The target is a bacterial DUF2087 domain-containing protein.

Target sequence: MPQLNLDDIPVAEQESILRAFFKEGPDGPLQSYPAQDKKKFVVLVQIAKMFELGTTYKALDVNLKIKSRFEDVATLRRDLIEFGLFERTPDGKEYRRLI

Starting antibody Fv, with heavy (HC) and light (LC) chains each numbered sequentially: VH: EVQLQQSGPELVKPGASVKVSCKASGYTFTEQGMYWVKQSHGKSLEWIGYIATKKGFVSYNQKFKGKATLTVDKSSSTAFMHLNSLTSEDSAVYYCARYFWLDKTETSYWGQGTSVTVSS VL: DIVLTQSPASLAVSLGQRATISCKASQSLSSKDNNQLNWYQQKPGQPPKLLIYAASKRTSAIPARFSGSGSGTDFTLNIHPVQEEDAATYYCQQGYSLPLTFGGGTKLEIK

Predicted complex (target, then binder):
Amino acid sequence: MPQLNLDDIPVAEQESILRAFFKEGPDGPLQSYPAQDKKKFVVLVQIAKMFELGTTYKALDVNLKIKSRFEDVATLRRDLIEFGLFERTPDGKEYRRLI
Amino acid sequence: EVQLQQSGPELVKPGASVKVSCKASGYTFTEQGMYWVKQSHGKSLEWIGYIATKKGFVSYNQKFKGKATLTVDKSSSTAFMHLNSLTSEDSAVYYCARYFWLDKTETSYWGQGTSVTVSS
Amino acid sequence: DIVLTQSPASLAVSLGQRATISCKASQSLSSKDNNQLNWYQQKPGQPPKLLIYAASKRTSAIPARFSGSGSGTDFTLNIHPVQEEDAATYYCQQGYSLPLTFGGGTKLEIK
Repeated sequence: MPQLNLDDIPVAEQESILRAFFKEGPDGPLQSYPAQDKKKFVVLVQIAKMFELGTTYKALDVNLKIKSRFEDVATLRRDLIEFGLFERTPDGKEYRRLI
Repeated sequence: EVQLQQSGPELVKPGASVKVSCKASGYTFTEQGMYWVKQSHGKSLEWIGYIATKKGFVSYNQKFKGKATLTVDKSSSTAFMHLNSLTSEDSAVYYCARYFWLDKTETSYWGQGTSVTVSS
Repeated sequence: DIVLTQSPASLAVSLGQRATISCKASQSLSSKDNNQLNWYQQKPGQPPKLLIYAASKRTSAIPARFSGSGSGTDFTLNIHPVQEEDAATYYCQQGYSLPLTFGGGTKLEIK
């Protein structure tokens, strides 16, 4: 399986992906969620910037922050874990941004 | 119950490459990322990078970009670190570690370490 | 990169006395009520073992004689009373900013 590394994606390509999926700017709403993992990764890194590195958040706070950017909170929250940007408690009550 | 078992010591010549393995057991491998750490000559520890074991996202300490390559094999629950173009400065003990759980009584889990010695 | 400076580099403490180890960060490790500093113990031939996380919280099975304190840039690990099995090297580590960094270590010897 190919390994995802943000640094292997040219900056111009990253910016192109961000413009395509954040039509109102990188801090605005996510218009739609990409199908390709490379594009998901770029989008998820941008979403993760709402959170402080190494800080633990309650699930409700995570949901509210994501909801401000995209309607399908559960999909983004799951993928933040699956792409390794976050970890969570086994009971799903707390999340921590890792990267 | 959680265990990280690393491959054995490596004695190699300058210019060679090594691949260190870290086999995980006692937890769901794809739900936890893996950290790699270098410890030179009884000195302090240096973070090499992190790999998300489910999707393969990798974040490197800039110091180790181009030196280390992190990969995983999900089917064997094993993480790998490849070091290329070895020099005497790469001689160290290398650890894999699972990040600890903050709000439980549990602690970080570390492999036993893999000694890499680059003889000149 | 955040530099963590530990002091002293080594110390020798009599059984039953107090060992005090300092870790100073080149910038604040605090965010709201959270301090992103950990302490590890490492004995020869062993991997590091996490003692304290979030500056002051002990992990499971860590005796109460280990305590951490501090905030911002100044953090302290105290061991009181010191026991023979506490002879080890101690490292602080910050999780506030990438790259993750460690202090230079403090070697504790028992007199």

All structures and binding effects described here are computed rather than measured.

## Step 1: HC Y99K

The binder is modified through HC Y99K, and its predicted affinity holds steady. The tyrosine, in CDR-H3, only grazes target E87, so there is little to lose. The lysine lands near the like charge of target R96, with no evident benefit. The starting design remains the template.

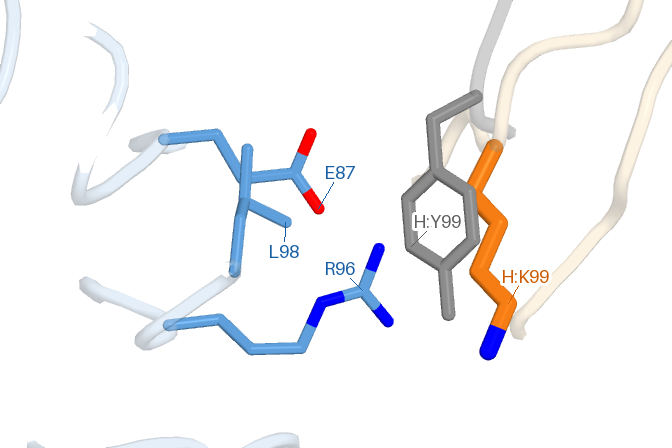
HC Y99K beside target E87, R96 and L98, with the old side chain gray, the new one orange and target residues blue. The close-ups each come from a single predicted structure, whose polar contacts are dashed; only those that persist from model to model count as bonds in the text.

## Step 2: HC F57V

One would expect the HC F57V variant to bind more tightly than the template. In CDR-H2, phenylalanine rests against target F41, L85 and I99, whereas valine meets L4, F41 and F83. The smaller side chain seems to fit this hydrophobic patch better, although HC K55 loses a backbone hydrogen bond to target E82. The substitution is carried forward.

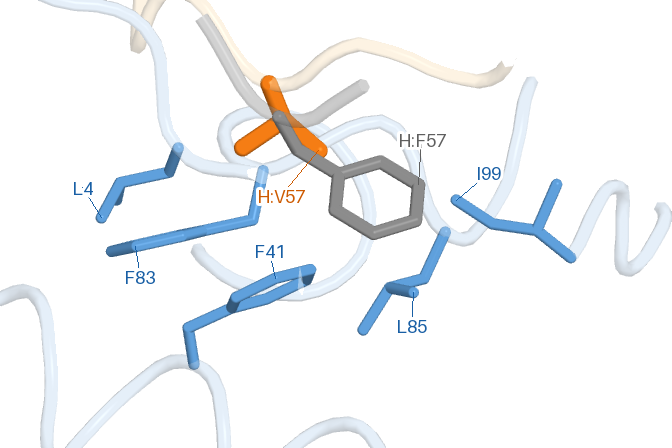
HC F57V among target L4, F41, F83, L85 and I99.

## Step 3: HC Y35R

For the HC Y35R variant, predicted binding is essentially unchanged. This CDR-H1 tyrosine brushes target E87 and L98; arginine brushes only L98 and forms no salt bridge with E87. LC Q36 gains a hydrogen bond to target T55, but the template stays.

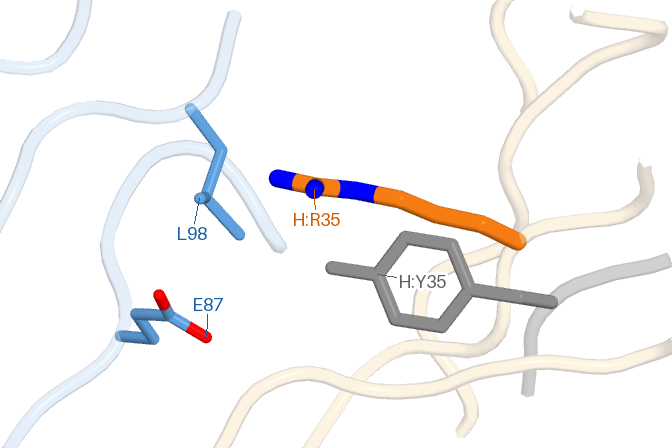
HC Y35R near target E87 and L98.

## Step 4: HC K54D and L102V

Taken together, HC K54D and L102V appear to strongly disfavor binding in the model. HC K54 forms a salt bridge with target E82, and HC L102 lies against target R88 and T89. The variant cannot be placed reliably, so its contacts are unknown. Aspartate facing E82 could be repulsive, but neither substitution is tested alone. Both are discarded.

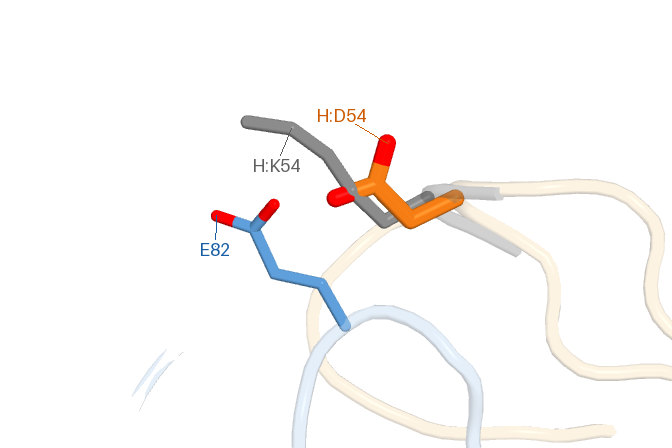
HC K54D with target E82.

## Step 5: LC Q36N and L100Y

In summary, LC Q36N with L100Y moves predicted binding upward. In CDR-L1, glutamine skims target G54, T56 and R96, while the shorter asparagine settles against G54. LC Y100 just reaches target L98, where leucine had no lasting contact. LC S31 also gains a hydrogen bond to the target G54 backbone, though HC S59 leaves target I99. Both enter the template, with the credit unresolved.

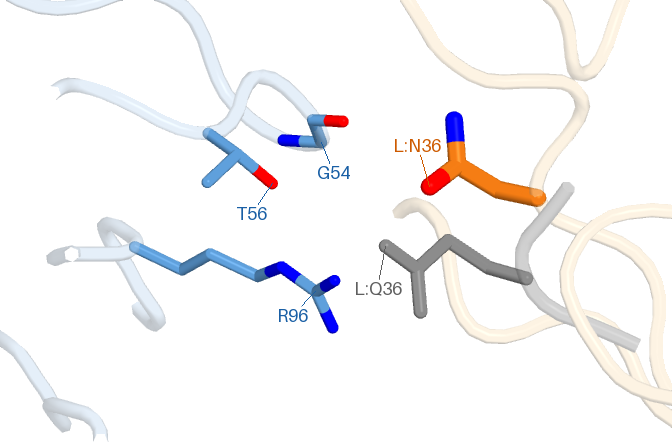
LC Q36N near target G54, T56 and R96.

## Step 6: HC V57W

With HC V57W, predicted affinity falls sharply. Tryptophan keeps target L4 and F83 but trades F41 for the acidic D37. As with the original phenylalanine, a large ring seems to fit less well than valine. New contacts from HC K54 to target E82 and HC W101 to target E94 do not compensate, so valine stays.

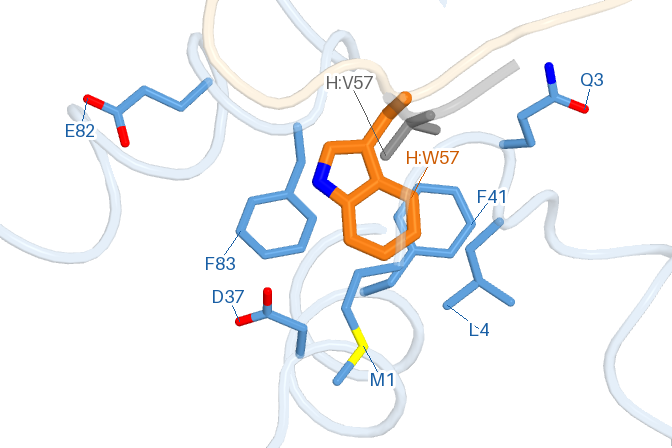
HC V57W with target L4, D37, F41 and F83.

## Step 7: HC V57L and LC D33Q

One would expect the variant with HC V57L and LC D33Q to bind far more weakly. Leucine retains target L4 and F41 but loses F83. LC Q33 gives up the aspartate's faint contacts with target G54, T55 and T56, and LC S31 no longer nestles against G54. Either substitution could be responsible, and neither is kept.

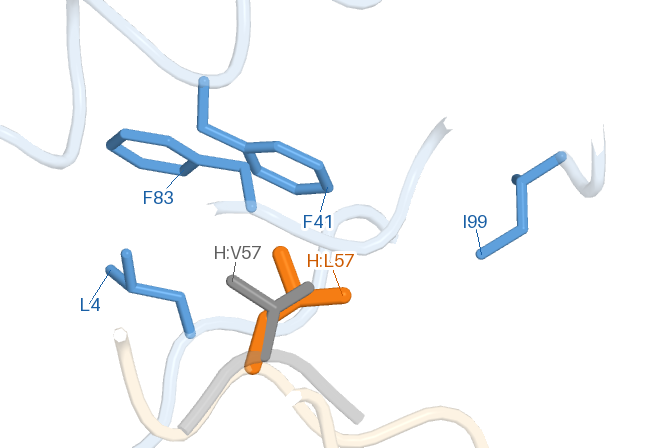
HC V57L among target L4, F41, F83 and I99.

## Step 8: HC E106D

For the HC E106D variant, predicted binding improves. Shortening this CDR-H3 side chain removes a salt bridge with target R96 and leaves no stable contact. However, LC G95 now hydrogen-bonds to R96 through its backbone, LC N36 bonds to the target G54 backbone, and HC Y35 meets target E87. The gain may come from this rearrangement of neighbors. HC D106 joins the template.

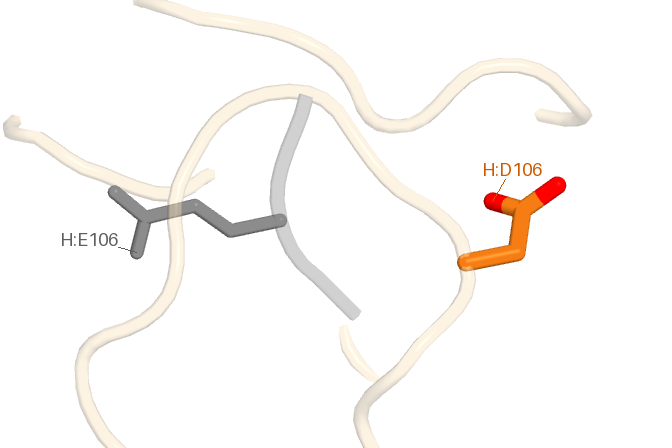
HC E106D, with the old binder laid onto the new pose and no target residue close enough to draw.

## Step 9: LC N34S and Y96D

As a pair, LC N34S and Y96D look strongly unfavorable for predicted binding. Serine swaps the asparagine's hydrogen bond to the target G54 backbone for one to T55. In CDR-L3, aspartate loses most of the tyrosine's packing against target L53 and G54. HC Y50 gains contacts, but LC S31 and HC Y35 lose hydrogen bonds. A looser hold on the target's G54 loop may be to blame, and the template stays.

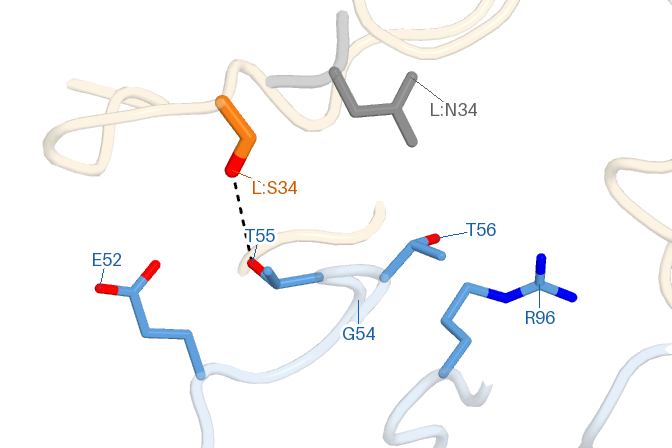
LC N34S beside target G54, T55 and T56.

## Step 10: HC Y50H and I51P

For HC Y50H with I51P, the predicted direction of binding is steeply downward. Histidine loses the tyrosine's contacts with target E87 and L98. HC position 51 has no lasting target contact either way, but proline could distort the backbone leading into CDR-H2. The pose shifts, HC Y35 releases target E87, and the pair is dropped.

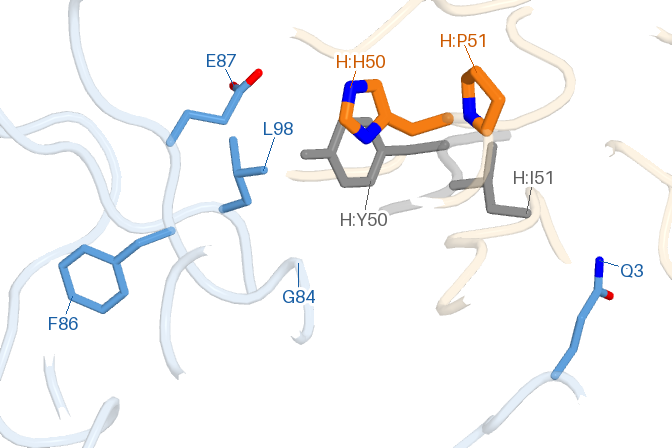
HC Y50H and I51P near target G84, E87 and L98.

## Step 11: HC G33L and LC G95S

The binder is modified through HC G33L and LC G95S, and its predicted affinity rises. Leucine presses against target E87 and L98, plausibly filling space that glycine leaves empty beside E87. LC S95 preserves the backbone hydrogen bond to target R96. HC Y50 gains a bond to the target G84 backbone, while LC S31 loses its bond to target G54. Both are carried forward, their separate effects unknown.

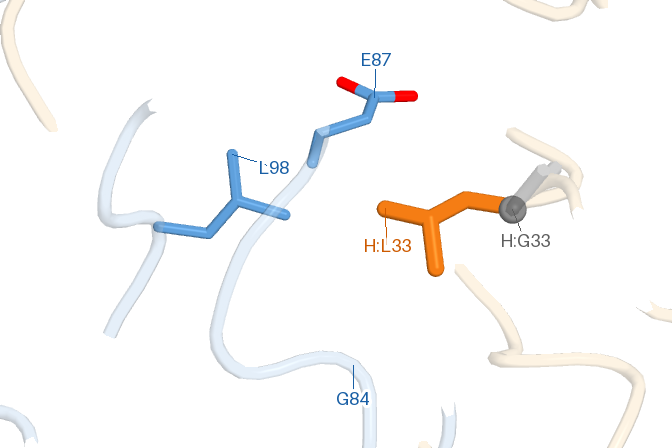
HC G33L with target G84, E87 and L98.

## Step 12: HC R98Q and LC S95R

One would expect HC R98Q with LC S95R to bind more weakly than the template. HC position 98 has no persistent target contact before or after. LC R95 exchanges the backbone bond to target R96 for a salt bridge with target E87, while HC Y99 loses its packing against E87 and HC W101 its hydrogen bond to it. The arginine may be displacing useful partners. Neither substitution is kept.

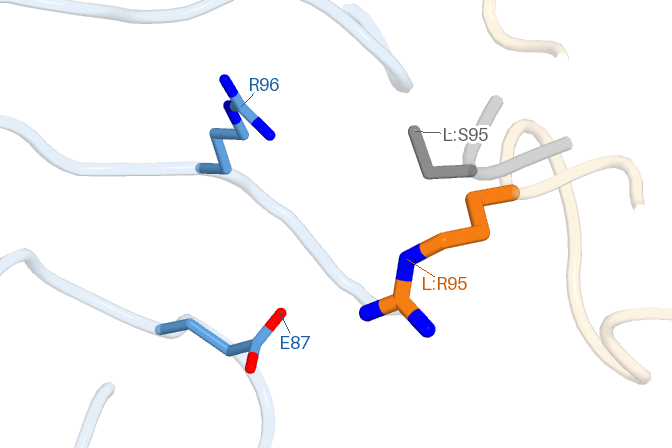
LC S95R with target E87 and R96.

## Step 13: HC L33R

For the HC L33R variant, predicted binding deteriorates greatly. Arginine keeps the contacts with target E87 and L98 and even adds a salt bridge to E87, though HC Y50 loses packing against target G84. The contacts alone hardly explain so large a drop; stripping water from a charged group may cost more than the bridge returns. Leucine stays.

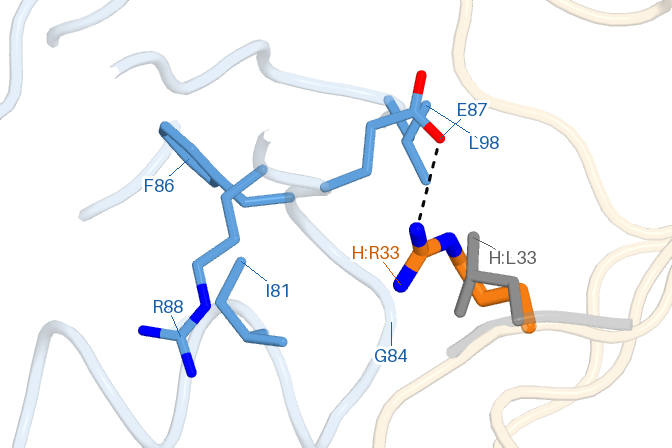
HC L33R among target G84, E87 and L98.

## Step 14: HC W101N and LC N36E

Taken together, HC W101N and LC N36E appear highly unfavorable for modelled binding. Tryptophan hydrogen-bonds to target E87 and covers E87, R88 and R96, a surface the small asparagine hardly reaches. LC E36 forms a salt bridge with target R96 but gives up the packing and backbone bond at target G54. Two well-connected residues are lost at once, and the template stays.

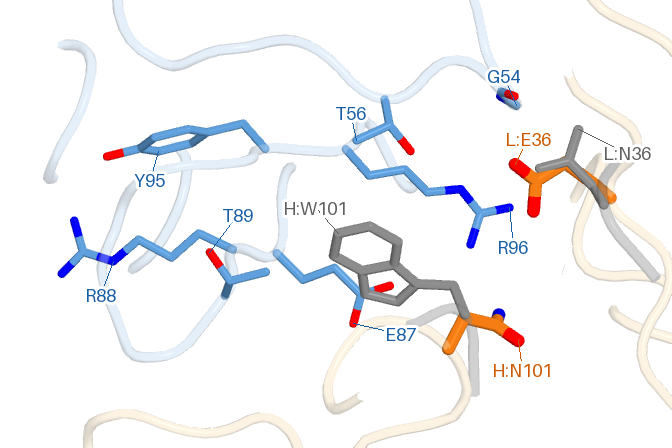
HC W101N and LC N36E with target G54, E87, R88 and R96.

## Step 15: HC R98M and LC S95G

In summary, HC R98M with LC S95G sends predicted binding far downward. Neither residue at HC position 98 holds the target, and LC G95 loses the backbone bond to target R96, although glycine makes it in an earlier template. As in step 12, HC Y99 and W101 lose contacts with target E87. Both steps replace HC R98, which may support CDR-H3, but both also alter LC S95. The pair is discarded.

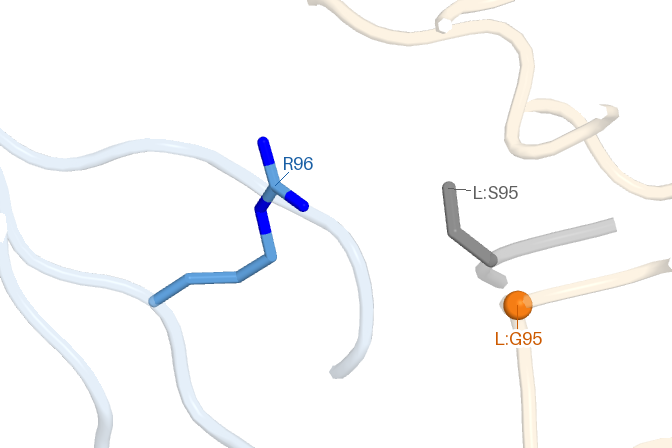
LC S95G beside target R96.

## Step 16: HC V57W and L102K

With HC V57W and L102K, predicted affinity falls. Tryptophan again abandons target F41, contacting P2, L4, D37 and F83, and HC K55 loses its salt bridge to D37. HC K102 trades the leucine's contact with target T89 for a salt bridge with E94. The drop is milder than in step 6, but the templates differ, so lysine cannot be credited. Neither is kept.

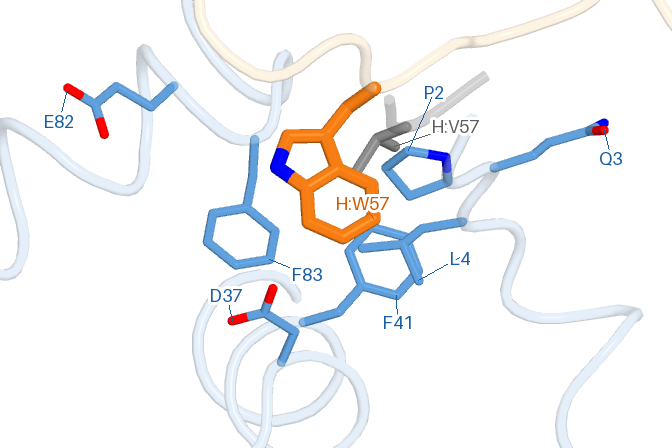
HC V57W with target P2, L4, D37, F41 and F83.

## Step 17: HC V57T and LC Y96V

One would expect HC V57T with LC Y96V to bind about as tightly as the template. Threonine, shaped like valine, retains target L4, F41 and F83 and adds a hydrogen bond to the F83 backbone. LC V96 only skims target L53 and G54, where tyrosine rests against G54. The effects may be small or may cancel, and the template stays.

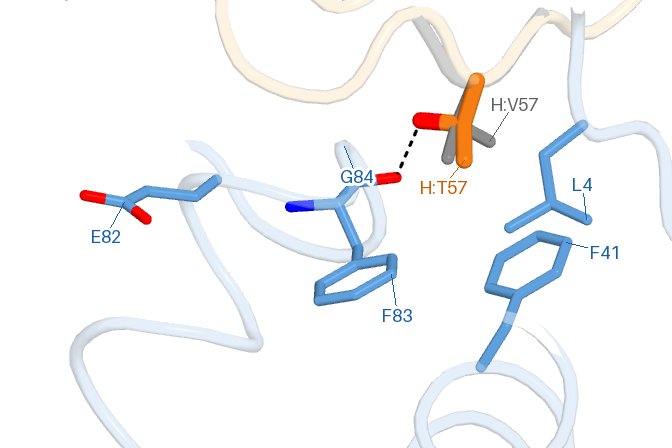
HC V57T among target L4, F41 and F83.

## Step 18: HC L33K and V57L

For the variant with HC L33K and V57L, predicted binding deteriorates. Lysine keeps target E87 and L98 and adds a hydrogen bond to the F86 backbone, while leucine keeps target L4, F41 and F83. These contacts do not explain the loss, though it echoes the results with HC R33 and the earlier HC L57 pair. Neither is kept.

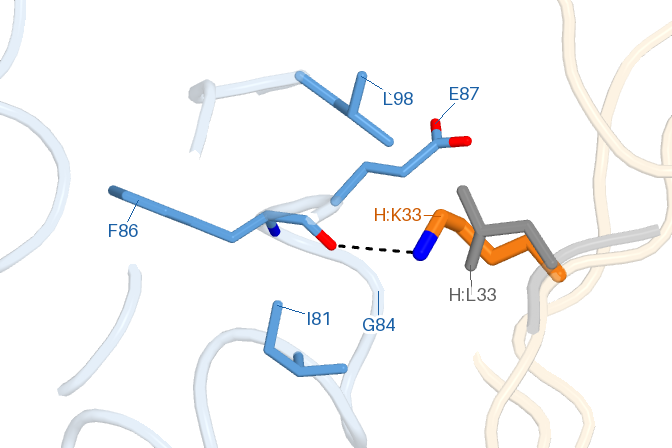
HC L33K with target F86, E87 and L98.

## What the predictions favor

The best design is the template from step 11, carrying HC G33L, F57V and E106D with LC Q36N, G95S and L100Y. It is predicted to bind far better than the starting design, with a confidently modelled interface.

Final sequence: VH: EVQLQQSGPELVKPGASVKVSCKASGYTFTEQLMYWVKQSHGKSLEWIGYIATKKGVVSYNQKFKGKATLTVDKSSSTAFMHLNSLTSEDSAVYYCARYFWLDKTDTSYWGQGTSVTVSS VL: DIVLTQSPASLAVSLGQRATISCKASQSLSSKDNNNLNWYQQKPGQPPKLLIYAASKRTSAIPARFSGSGSGTDFTLNIHPVQEEDAATYYCQQSYSLPYTFGGGTKLEIK

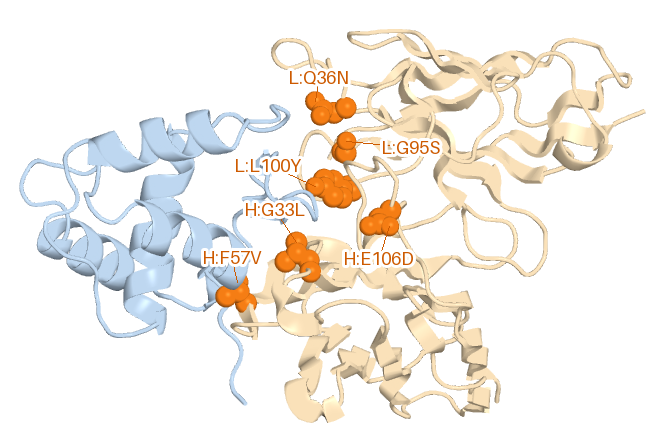
The final complex, with the target pale blue, the binder pale orange and side chains that differ from the start as orange spheres.

At the target's L4, F41 and F83 patch, the predictions favor a small, β-branched side chain at HC 57: valine, or possibly threonine. Beside it, HC G56 and V58 pair with the target L4 backbone, and HC K55 meets target D37. Positive charge also seems to suit HC 54, next to target E82.

Around target E87, R88 and L98, the models favor leucine at HC 33 and retain the aromatic HC Y50 and W101. The target's G54 loop is held by small polar side chains, LC S31, N34 and N36. Target R96 bonds to LC N36 and the LC S95 backbone, with the shorter acid preferred at HC 106.

The predictions argue against aromatic rings and probably leucine at HC 57, and against positive charge at HC 33. With less certainty, since these changes come in pairs, they discourage an acid at HC 54, proline at HC 51, and replacing HC R98 or W101. Fit appears to matter more than added charge pairs: several variants gain a salt bridge and still lose predicted affinity.